A lone phenylalanine stands out in the binding site of this target, a DUF1573 domain-containing protein. It lies beside a β-strand whose backbone is available to pair with a strand from the binder, a 63-residue miniprotein.

Target sequence: MKYRKVNHIFTFLLVLLITGCSHHRTENTKEAAIPDTSHALPYITFEQQAIDLGRIVEGETAGVTFHFKNTGKANLIIKDVQASCGCTIPKWDKEPVPSDEEGSIQVFFNTTGRTGLQNKSVRIISNAANNEVILAVTAEVIPQN

Starting binder: MLYLKYTYETDDITIEIYEDDDGEVTRLYAYRNSTGKGVYFRDTNATEEEIDEIVEEMLEILA

Modelled complex:
């Protein structure tokens, strides 16, 4: 079905042969040299950093997608996604996003018990040069009477 | 403005996928038939692969 793209099986076998754990025990030795950080880091660029869901009836969950692109030259890794109270961040994509490739973050907002104007923030922590990005979700939650 | 493109159903959950005038999927709605409680997903601008992922998350929320 979907995950059958197994043509790279031999690659996993090579990693197995190296016995990774025996020598890669601890890596407390920081970064040796000073890399070219201006071009060695990814950059996360969002299409929109604020999205208005409009009017929502209390009692349901609403979701929205934030699209972004890695406009830097290294692989982008989303380390953490933190949301305001009432938001659910399902699984955010932990796979690296290569240079010039796109990705998305899905946010779900549970409206139960939250009426009126709601402003929610979502903090994206990554290895990018702009390593912290704040996204906003706004909605007007109408009571169910 | 919004046109129902596809309905996907299980025993107790129905998923509706809507398109706008440009043929882009912009809204999904999934609900549990027995209770009517649902999950909306709005403003997607999603590819077909992203839609599949969104549906999976909506099903987990309703589970």
């Amino acid at each position: 079905m979907k995950y059958r793209k197994v043509n790279h099986i031999f690659t996993f076998l090579l990693v197995l042969l190296i016995t990774g754990c025996s020598h890669h025990r601890t890596e407390n030795t920081k970064e040796a040299a000073i890399p070219d950080t201006s071009h060695a880091l990814p950059y996360i660029t969002f299409e929109q950093q604020a999205i208005d869901l409009g009017r929502i009836v209390e009692g349901e969950t609403a979701g929205v997608t934030f699209h972004f692109k890695n406009t830097g030259k290294a692989n982008l890794i989303i380390k953490d996604v933190q949301a305001s109270c009432g938001c659910t961040i399902p699984k955010w994509d932990k796979e690296p996003v290569p240079s010039d490739e796109e990705g998305s973050i899905q946010v779900f907002f549970n409206t139960t018990g939250r009426t009126g104007l709601q402003n929610k923030s979502v903090r994206i922590i990554s290895n990018a040069a702009n390593n912290e990005v704040i996204l906003a979700v706004t909605a007007e939650v109408i009571p169910q009477n | 403005m919004l046109y129902l493109k596809y309905t996907y159903e299980t025993d107790d959950i129905t998923i509706e996928i809507y398109e706008d005038d440009d043929g882009e999927v912009t809204r999904l709605y999934a609900y549990r038939n027995s209770t009517g409680k649902g999950v909306y997903f709005r403003d997607t601008n999603a590819t077909e692969e992203e839609i599949d992922e969104i549906v999976e998350e909506m099903l987990e929320i309703l589970a």

Every structure and binding outcome described here comes from computation, with no experiment behind it.

In the starting model, the binder's fourth strand makes backbone hydrogen bonds with target Thr61 and Gly63. Binder Val39 and Phe41 on that strand, with Glu57, Met58 and Ile61 on the helix, gather around the target's phenylalanine, Phe108. Each mutant is built on and compared with the current lead, initially this design.

## Mutant 1: positions 43 and 45

The binder substitutions are aspartate 43 to tryptophan, on the fourth strand, and asparagine 45 to threonine, in the following loop. Asp43 grazes target Ile51 and Thr65, and Asn45 grazes target His67.

Predicted affinity is much lower, and no reliable binding arrangement emerges. The bulky indole may be hard to accommodate beside the paired strands, though the loop substitution could also contribute.

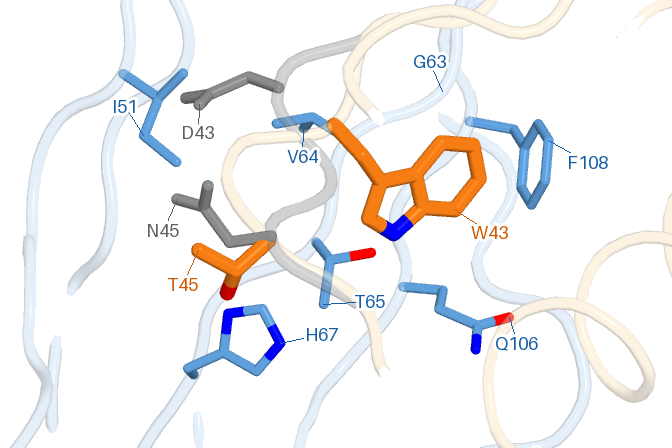
Aspartate 43 to tryptophan and asparagine 45 to threonine, with old side chains gray, new ones orange, and target residues including Ile51, Thr65 and His67 blue. Only one of the repeated predictions is pictured each time, with dashes for its possible hydrogen bonds; the description keeps to bonds found in a majority of the models.

## Mutant 2: positions 46 and 61

Alanine 46 to glutamate alters a loop residue that brushes target His67, while isoleucine 61 to leucine alters a helix residue resting on target Phe108.

The pair is predicted to destabilize the complex greatly, leaving the binder's placement uncertain. Leucine branches differently and might fit the ring less well, or the new loop charge might be unwelcome.

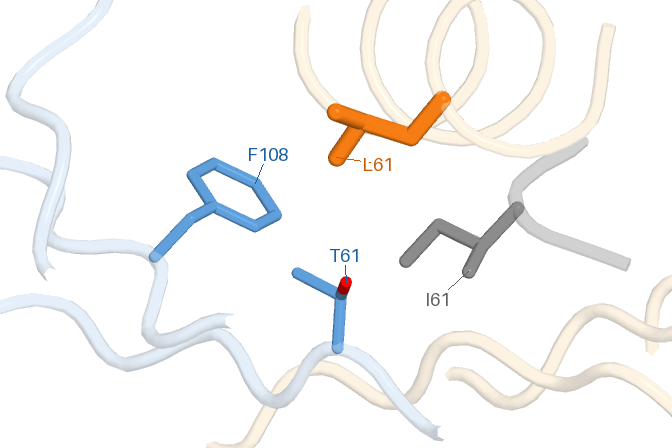
Isoleucine 61 to leucine, with target Thr61 and Phe108.

## Mutant 3: positions 40, 42 and 46

This mutant combines tyrosine 40 to histidine, arginine 42 to valine and alanine 46 to glutamine. Binder Tyr40 and Arg42 both join the strand pairing. Tyr40 also leans on target Glu60, and Arg42 hydrogen-bonds to the backbone of target Leu53 and Arg55.

Predicted affinity is far lower, with no dependable model of the complex. Two smaller side chains plausibly leave the paired strand with less support.

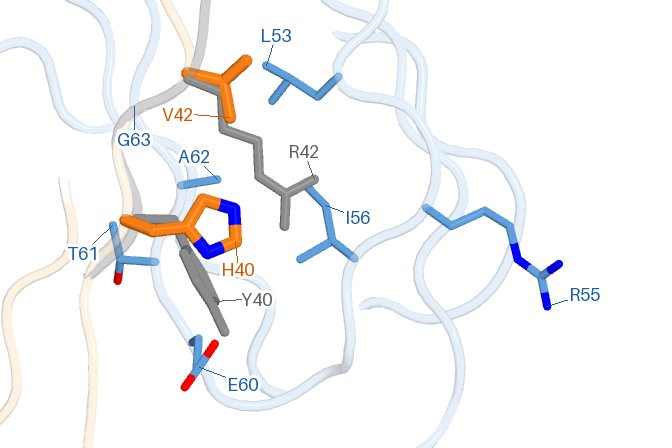
Tyrosine 40 to histidine and arginine 42 to valine, with target Leu53, Arg55 and Glu60.

## Mutant 4: positions 50 and 53

On the helix, glutamate 50 to lysine accompanies glutamate 53 to aspartate. Binder Glu50 hydrogen-bonds to target His67 and Ser104, whereas Glu53 only just reaches target Gln106.

The result is lower predicted affinity and an unresolved binding geometry. Lysine's side chain cannot accept hydrogen bonds as a carboxylate does, which may account for the loss.

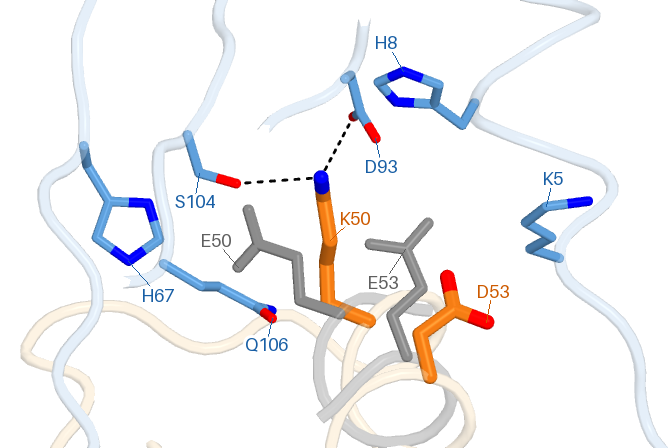
Glutamate 50 to lysine and glutamate 53 to aspartate, with target His67, Ser104 and Gln106.

## Mutant 5: positions 41, 52 and 53

Phenylalanine 41 to tyrosine comes with two helix substitutions, aspartate 52 to glutamate and glutamate 53 to lysine. Binder Phe41 lies across target Gly63, Val64, Thr65, Gln106 and Phe108. Binder Asp52 makes no lasting contact, and Glu53 skims target Gln106.

Together they are predicted to stabilize the complex, and all three pass into the current lead. Tyr41 keeps most of the ring packing and adds hydrogen bonds to target Thr65 and the backbone of Val64 and Thr65. The binder shifts, so that its Arg42 pairs with the target's Thr65 backbone and its Asp43 engages target Thr65 and His67.

Binder Glu52 still has no steady partner, and Lys53 only brushes target Asp93 and Gln106. The tyrosine hydroxyl is therefore the likeliest contributor, offering a polar group to a partly polar surface, although it is not tested alone.

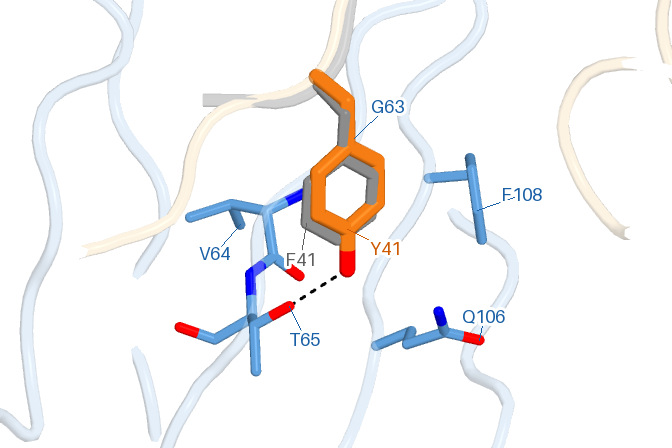
Phenylalanine 41 to tyrosine, with target Val64, Thr65 and Phe108.

## Mutant 6: positions 6, 39 and 41

Next come tyrosine 6 to valine, valine 39 to tyrosine and tyrosine 41 to serine. Binder Tyr6, on the first strand, is outside the interface; Val39 touches target Thr61, and Tyr41 spans target Val64, Thr65 and Phe108.

Predicted affinity is much lower, and the binder cannot be placed reliably. Serine retains a hydroxyl but probably lacks the reach and packing surface that the ring supplies.

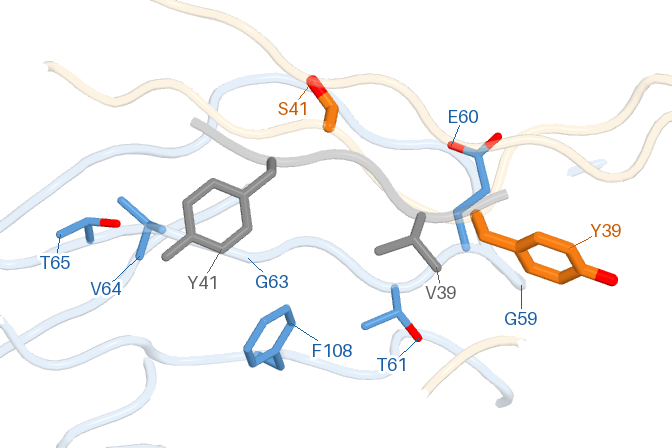
Tyrosine 41 to serine and valine 39 to tyrosine, with target Thr61, Thr65 and Phe108.

## Mutant 7: positions 7, 54 and 57

The substitutions are threonine 7 to isoleucine, isoleucine 54 to leucine and glutamate 57 to glutamine. Binder Thr7 has no regular target contact, and Ile54 grazes target Thr65 and Gln106. Binder Glu57 now lies against target Phe108 and forms a salt bridge with target Lys91.

This set is predicted to destabilize the complex severely, and its contacts cannot be trusted. Neutral glutamine cannot keep the salt bridge, which is one possible cause.

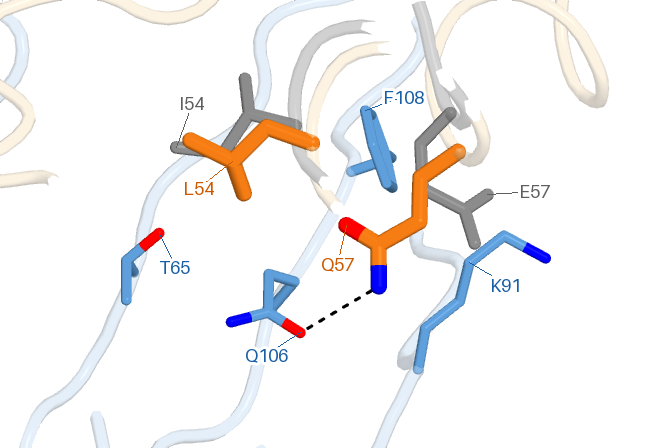
Glutamate 57 to glutamine and isoleucine 54 to leucine, with target Lys91, Gln106 and Phe108.

## Mutant 8: positions 5, 8 and 43

Lysine 5 to leucine and tyrosine 8 to valine fall outside the interface. Aspartate 43 to tyrosine replaces a residue hydrogen-bonded to target Thr65 and His67.

Predicted affinity is far lower, without a clear docking position. A large ring may not fit where the short carboxylate sits, and the first-strand substitutions could also disturb the binder's fold.

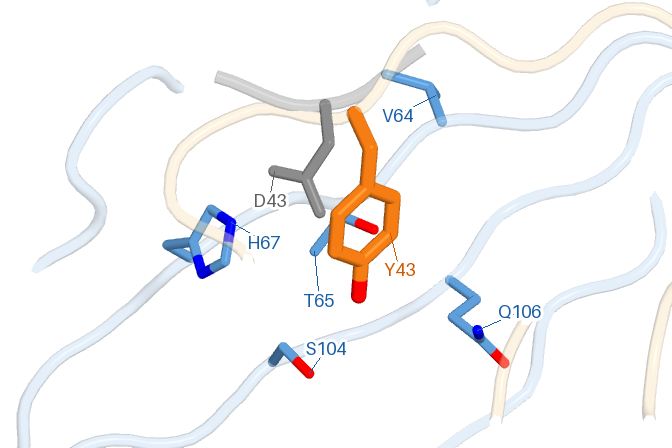
Aspartate 43 to tyrosine, with target Thr65 and His67.

## Mutant 9: positions 40 and 41

Tyrosine 40 to phenylalanine and tyrosine 41 to tryptophan keep both positions aromatic. Binder Tyr40 pairs with target Thr61 and Gly63, while Tyr41 hydrogen-bonds to target Val64 and Thr65.

The combination is predicted to destabilize the complex strongly, and no convincing arrangement results. Aromatic character alone seems insufficient: tryptophan is wider than tyrosine, and both hydroxyls are gone.

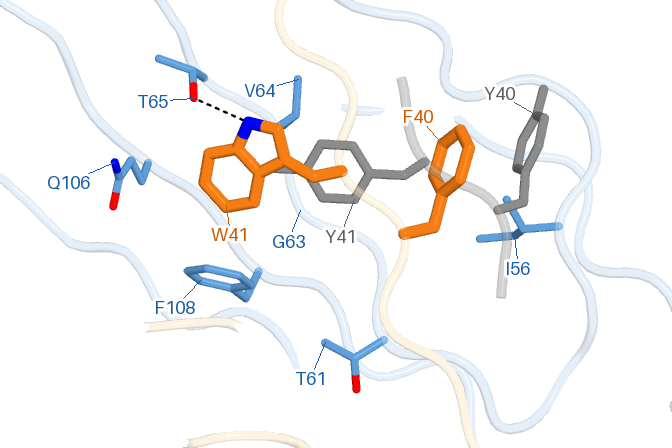
Tyrosine 41 to tryptophan and tyrosine 40 to phenylalanine, with target Ile56, Thr65 and Phe108.

## Mutant 10: positions 29, 40 and 44

Here tyrosine 40 to phenylalanine, in the paired strand, joins tyrosine 29 to arginine and threonine 44 to alanine. Binder Tyr29, on the third strand, brushes target Glu60, and Thr44 hydrogen-bonds to target Glu47.

Predicted affinity is lower. Arg29 gains a salt bridge to target Glu60, and Phe40 settles against target Ile56, Glu60 and Ala62. However, Ala44 loses the Glu47 bond, and the binder shifts, breaking the bonds from its Arg42 and Asp43 to target Thr65. Losses at this end of the strand apparently outweigh gains at the other.

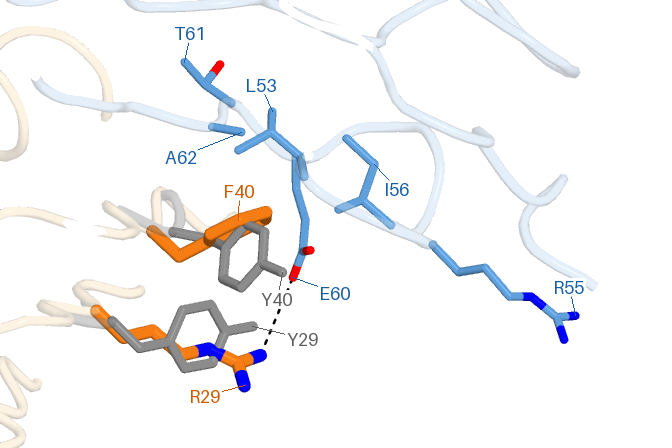
Tyrosine 40 to phenylalanine and tyrosine 29 to arginine, with target Ile56, Glu60 and Ala62.

## Mutant 11: positions 5, 45 and 57

This mutant carries lysine 5 to glutamine, asparagine 45 to methionine and glutamate 57 to valine. Of the original binder residues, only Glu57 makes substantial contact, with target Lys91 and Phe108.

These substitutions are predicted to destabilize the complex, whose geometry becomes uncertain. As in mutant 7, removing the charge opposite target Lys91 may matter, but neither mutant isolates that effect.

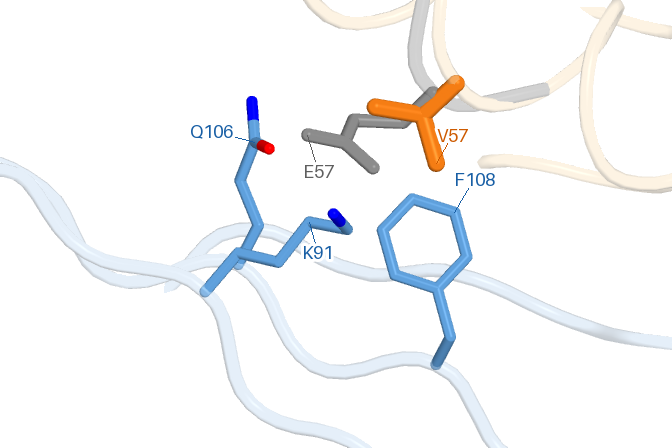
Glutamate 57 to valine, with target Lys91, Gln106 and Phe108.

## Mutant 12: positions 5, 41 and 54

Lysine 5 to phenylalanine and isoleucine 54 to valine affect residues with little or no target contact. Tyrosine 41 to glutamine replaces the ring lying on target Val64, Thr65 and Phe108.

Much lower predicted affinity follows, with no credible bound structure. Glutamine can form hydrogen bonds, but its flexible chain is probably a poor substitute for a flat ring.

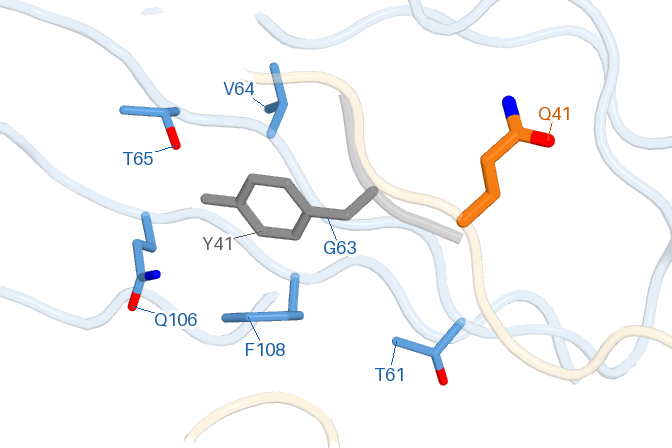
Tyrosine 41 to glutamine, with target Val64, Thr65 and Phe108.

## Mutant 13: positions 41 and 50

Tyrosine 41 to threonine replaces the same ring, and glutamate 50 to asparagine shortens a helix residue hydrogen-bonded to target His67.

Predicted affinity is far lower, and the binder finds no well-defined position. Both new side chains may be too short to reach the former partners.

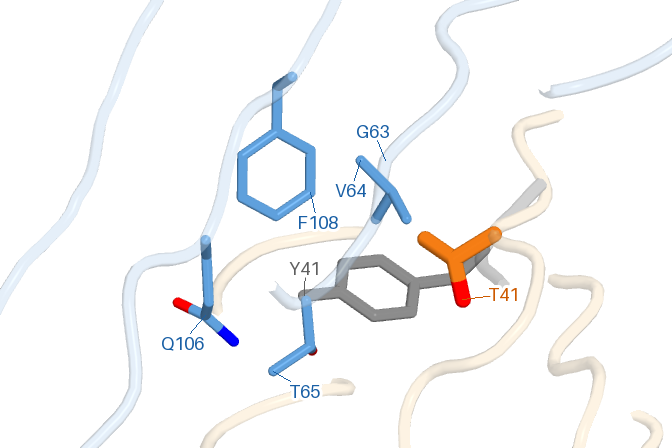
Tyrosine 41 to threonine, with target Gly63, Thr65 and Phe108.

## Mutant 14: positions 41 and 54

Tyrosine 41 to arginine is paired with isoleucine 54 to methionine. Both original residues meet target Thr65, the tyrosine closely and the isoleucine marginally.

The pair is predicted to destabilize the complex greatly, leaving no dependable contacts to inspect. Arginine has ample length, but its charge may be costly to bury near target Val64 and Phe108.

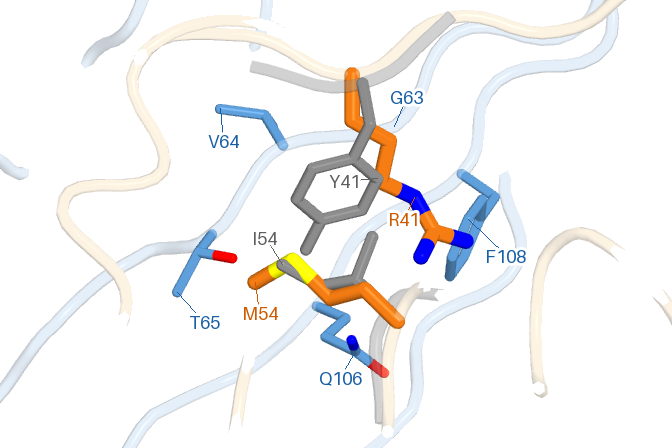
Tyrosine 41 to arginine and isoleucine 54 to methionine, with target Val64, Thr65 and Phe108.

## Mutant 15: positions 39 and 40

Valine 39 to asparagine and tyrosine 40 to leucine alter neighbors on the fourth strand. Val39 rests on target Thr61, and Tyr40 pairs with the backbone of target Thr61 and Gly63.

Predicted affinity is lower, and the binder docks differently. Asn39 pairs with target Thr65, while Leu40 only skims target Ile51, Leu53, Gly63 and Val64. This suggests that side chains help set how the strands align, even though the backbone does the pairing.

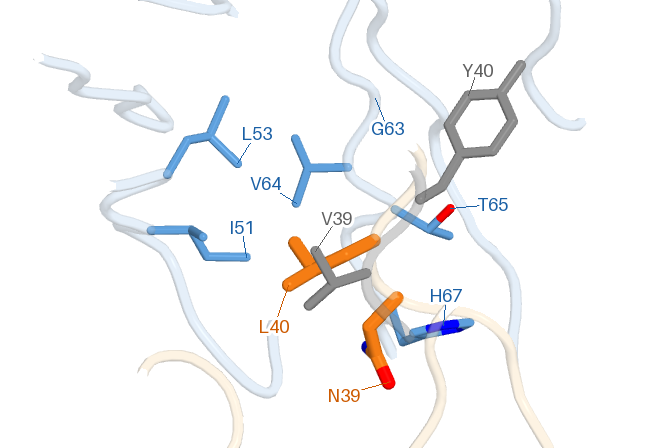
Tyrosine 40 to leucine and valine 39 to asparagine, with target Ile51, Leu53 and Thr65.

## Mutant 16: positions 10 and 42

Threonine 10 to lysine lies outside the interface. Arginine 42 to phenylalanine replaces a residue that leans on target Leu53 and hydrogen-bonds to its backbone.

Predicted affinity is much higher, and both substitutions enter the current lead. Phe42 preserves the pairing with target Gly63 and Thr65 and nestles against target Ile51, Leu53 and Val64. Covering this hydrophobic patch with a broad ring is the likely benefit, since Lys10 makes no lasting contact. The valine in mutant 3 may have been too small to do so.

As the binder shifts, its Arg27 bonds to the backbone of target Arg55, and its Gly38 to target Glu60. Binder Tyr41 gains a bond to target Gln106 but gives up its bonds to the target backbone and its packing on Thr65.

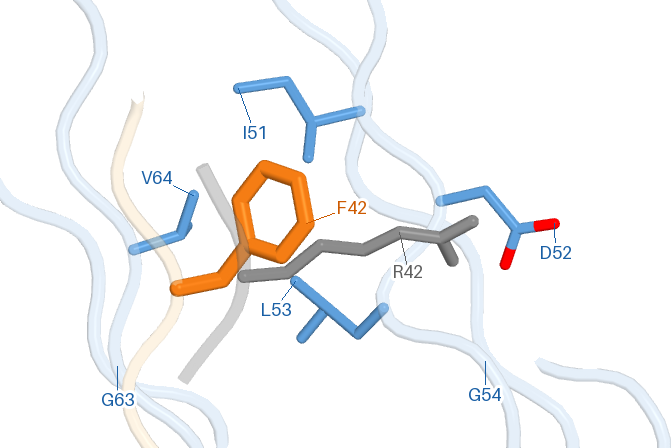
Arginine 42 to phenylalanine, with target Ile51, Leu53 and Val64.

## Mutant 17: positions 38, 43 and 59

The substitutions are glycine 38 to arginine, aspartate 43 to alanine and leucine 59 to isoleucine. Binder Gly38 bonds through its backbone to target Glu60, Asp43 engages target Thr65 and His67, and Leu59 has no steady target partner.

They are predicted to destabilize the complex. Arg38 lies against target Glu60 and pairs with Thr61, but Ala43 loses contact, and binder Arg27 and Tyr29 release target Arg55 and Glu60, respectively. Either the missing carboxylate or the accompanying shift could be responsible.

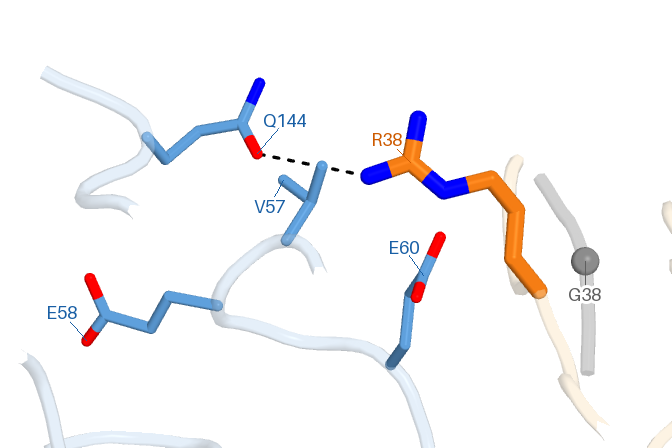
Glycine 38 to arginine, with target Val57, Glu58 and Glu60.

## Mutant 18: positions 22, 44 and 63

Aspartate 22 to asparagine and alanine 63 to glutamine alter binder loop residues outside the interface. Threonine 44 to aspartate replaces a hydrogen-bond partner of target Glu47 and His67.

Predicted affinity is far lower. Asp44 loses both bonds and merely brushes target Gln48, while the other two positions stay out of contact. The binder shifts, and its Tyr40 leaves target Ile56. Repulsion between the new carboxylate and target Glu47 is a reasonable explanation.

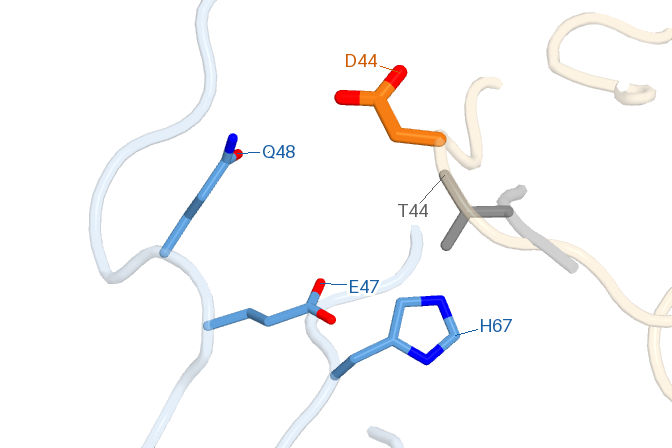
Threonine 44 to aspartate, with target Glu47, Gln48 and His67.

## Mutant 19: positions 24, 38 and 40

Glutamate 24 to lysine, in a noncontacting loop, joins glycine 38 to arginine and tyrosine 40 to isoleucine. Binder Gly38 and Tyr40 both hydrogen-bond to target Glu60. Tyr40 also covers target Ile56 and Ala62 and bonds to the backbone of target Val57.

The mutant has lower predicted affinity. Ile40 keeps the strand pairing but loses Ile56 and the tyrosine's other hydrogen bonds. Arg38 sits as in mutant 17, and binder Arg27 and Tyr29 lose the same contacts, so the arginine may share responsibility.

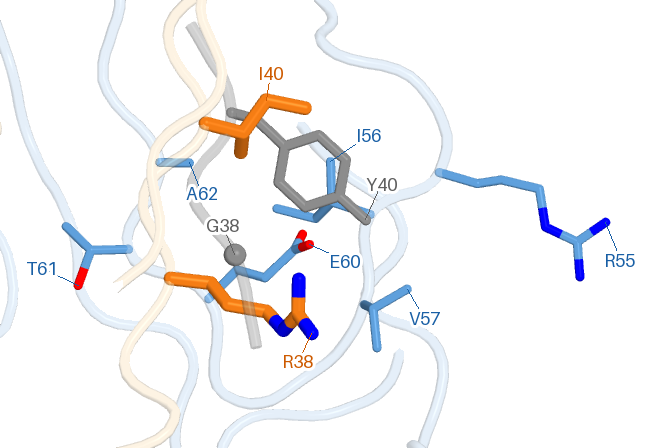
Tyrosine 40 to isoleucine and glycine 38 to arginine, with target Ile56, Val57 and Glu60.

## The design and its target

Mutant 16 is the best design overall, with much higher predicted affinity than the start and a confidently modelled interface. It carries Tyr41, Glu52 and Lys53 from mutant 5, plus Lys10 and Phe42.

Final binder: MLYLKYTYEKDDITIEIYEDDDGEVTRLYAYRNSTGKGVYYFDTNATEEEIEKIVEEMLEILA

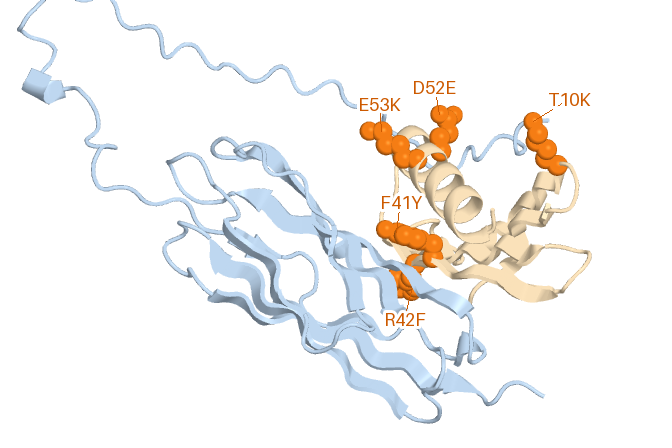
The whole final complex, with the target pale blue, the binder pale orange and side chains that differ from the start as orange spheres.

The predictions favor a binder strand paired with target Thr61, Gly63 and Thr65 and bearing three consecutive aromatic residues. Tyrosine at 40 reaches target Ile56 and Glu60. Tyrosine at 41 combines packing on target Phe108 with hydrogen bonds to Thr65 and Gln106. Phenylalanine at 42 covers the target's hydrophobic Ile51, Leu53 and Val64.

Small polar residues are favored just beyond these rings, with binder Asp43 beside target His67, and Thr44 and Asn45 beside target Glu47. On the third strand, Arg27 bonds to the target backbone and Tyr29 to target Glu60. On the helix, Glu57 bonds to target Gln106 and Ile61 rests on target Phe108.

The predictions disfavor replacing either tyrosine at 40 or 41, enlarging or trimming Asp43, placing an acid at 44, putting arginine at 38 and removing the charge at 57. Each of these warnings is an inference from mutants that carry several substitutions at once.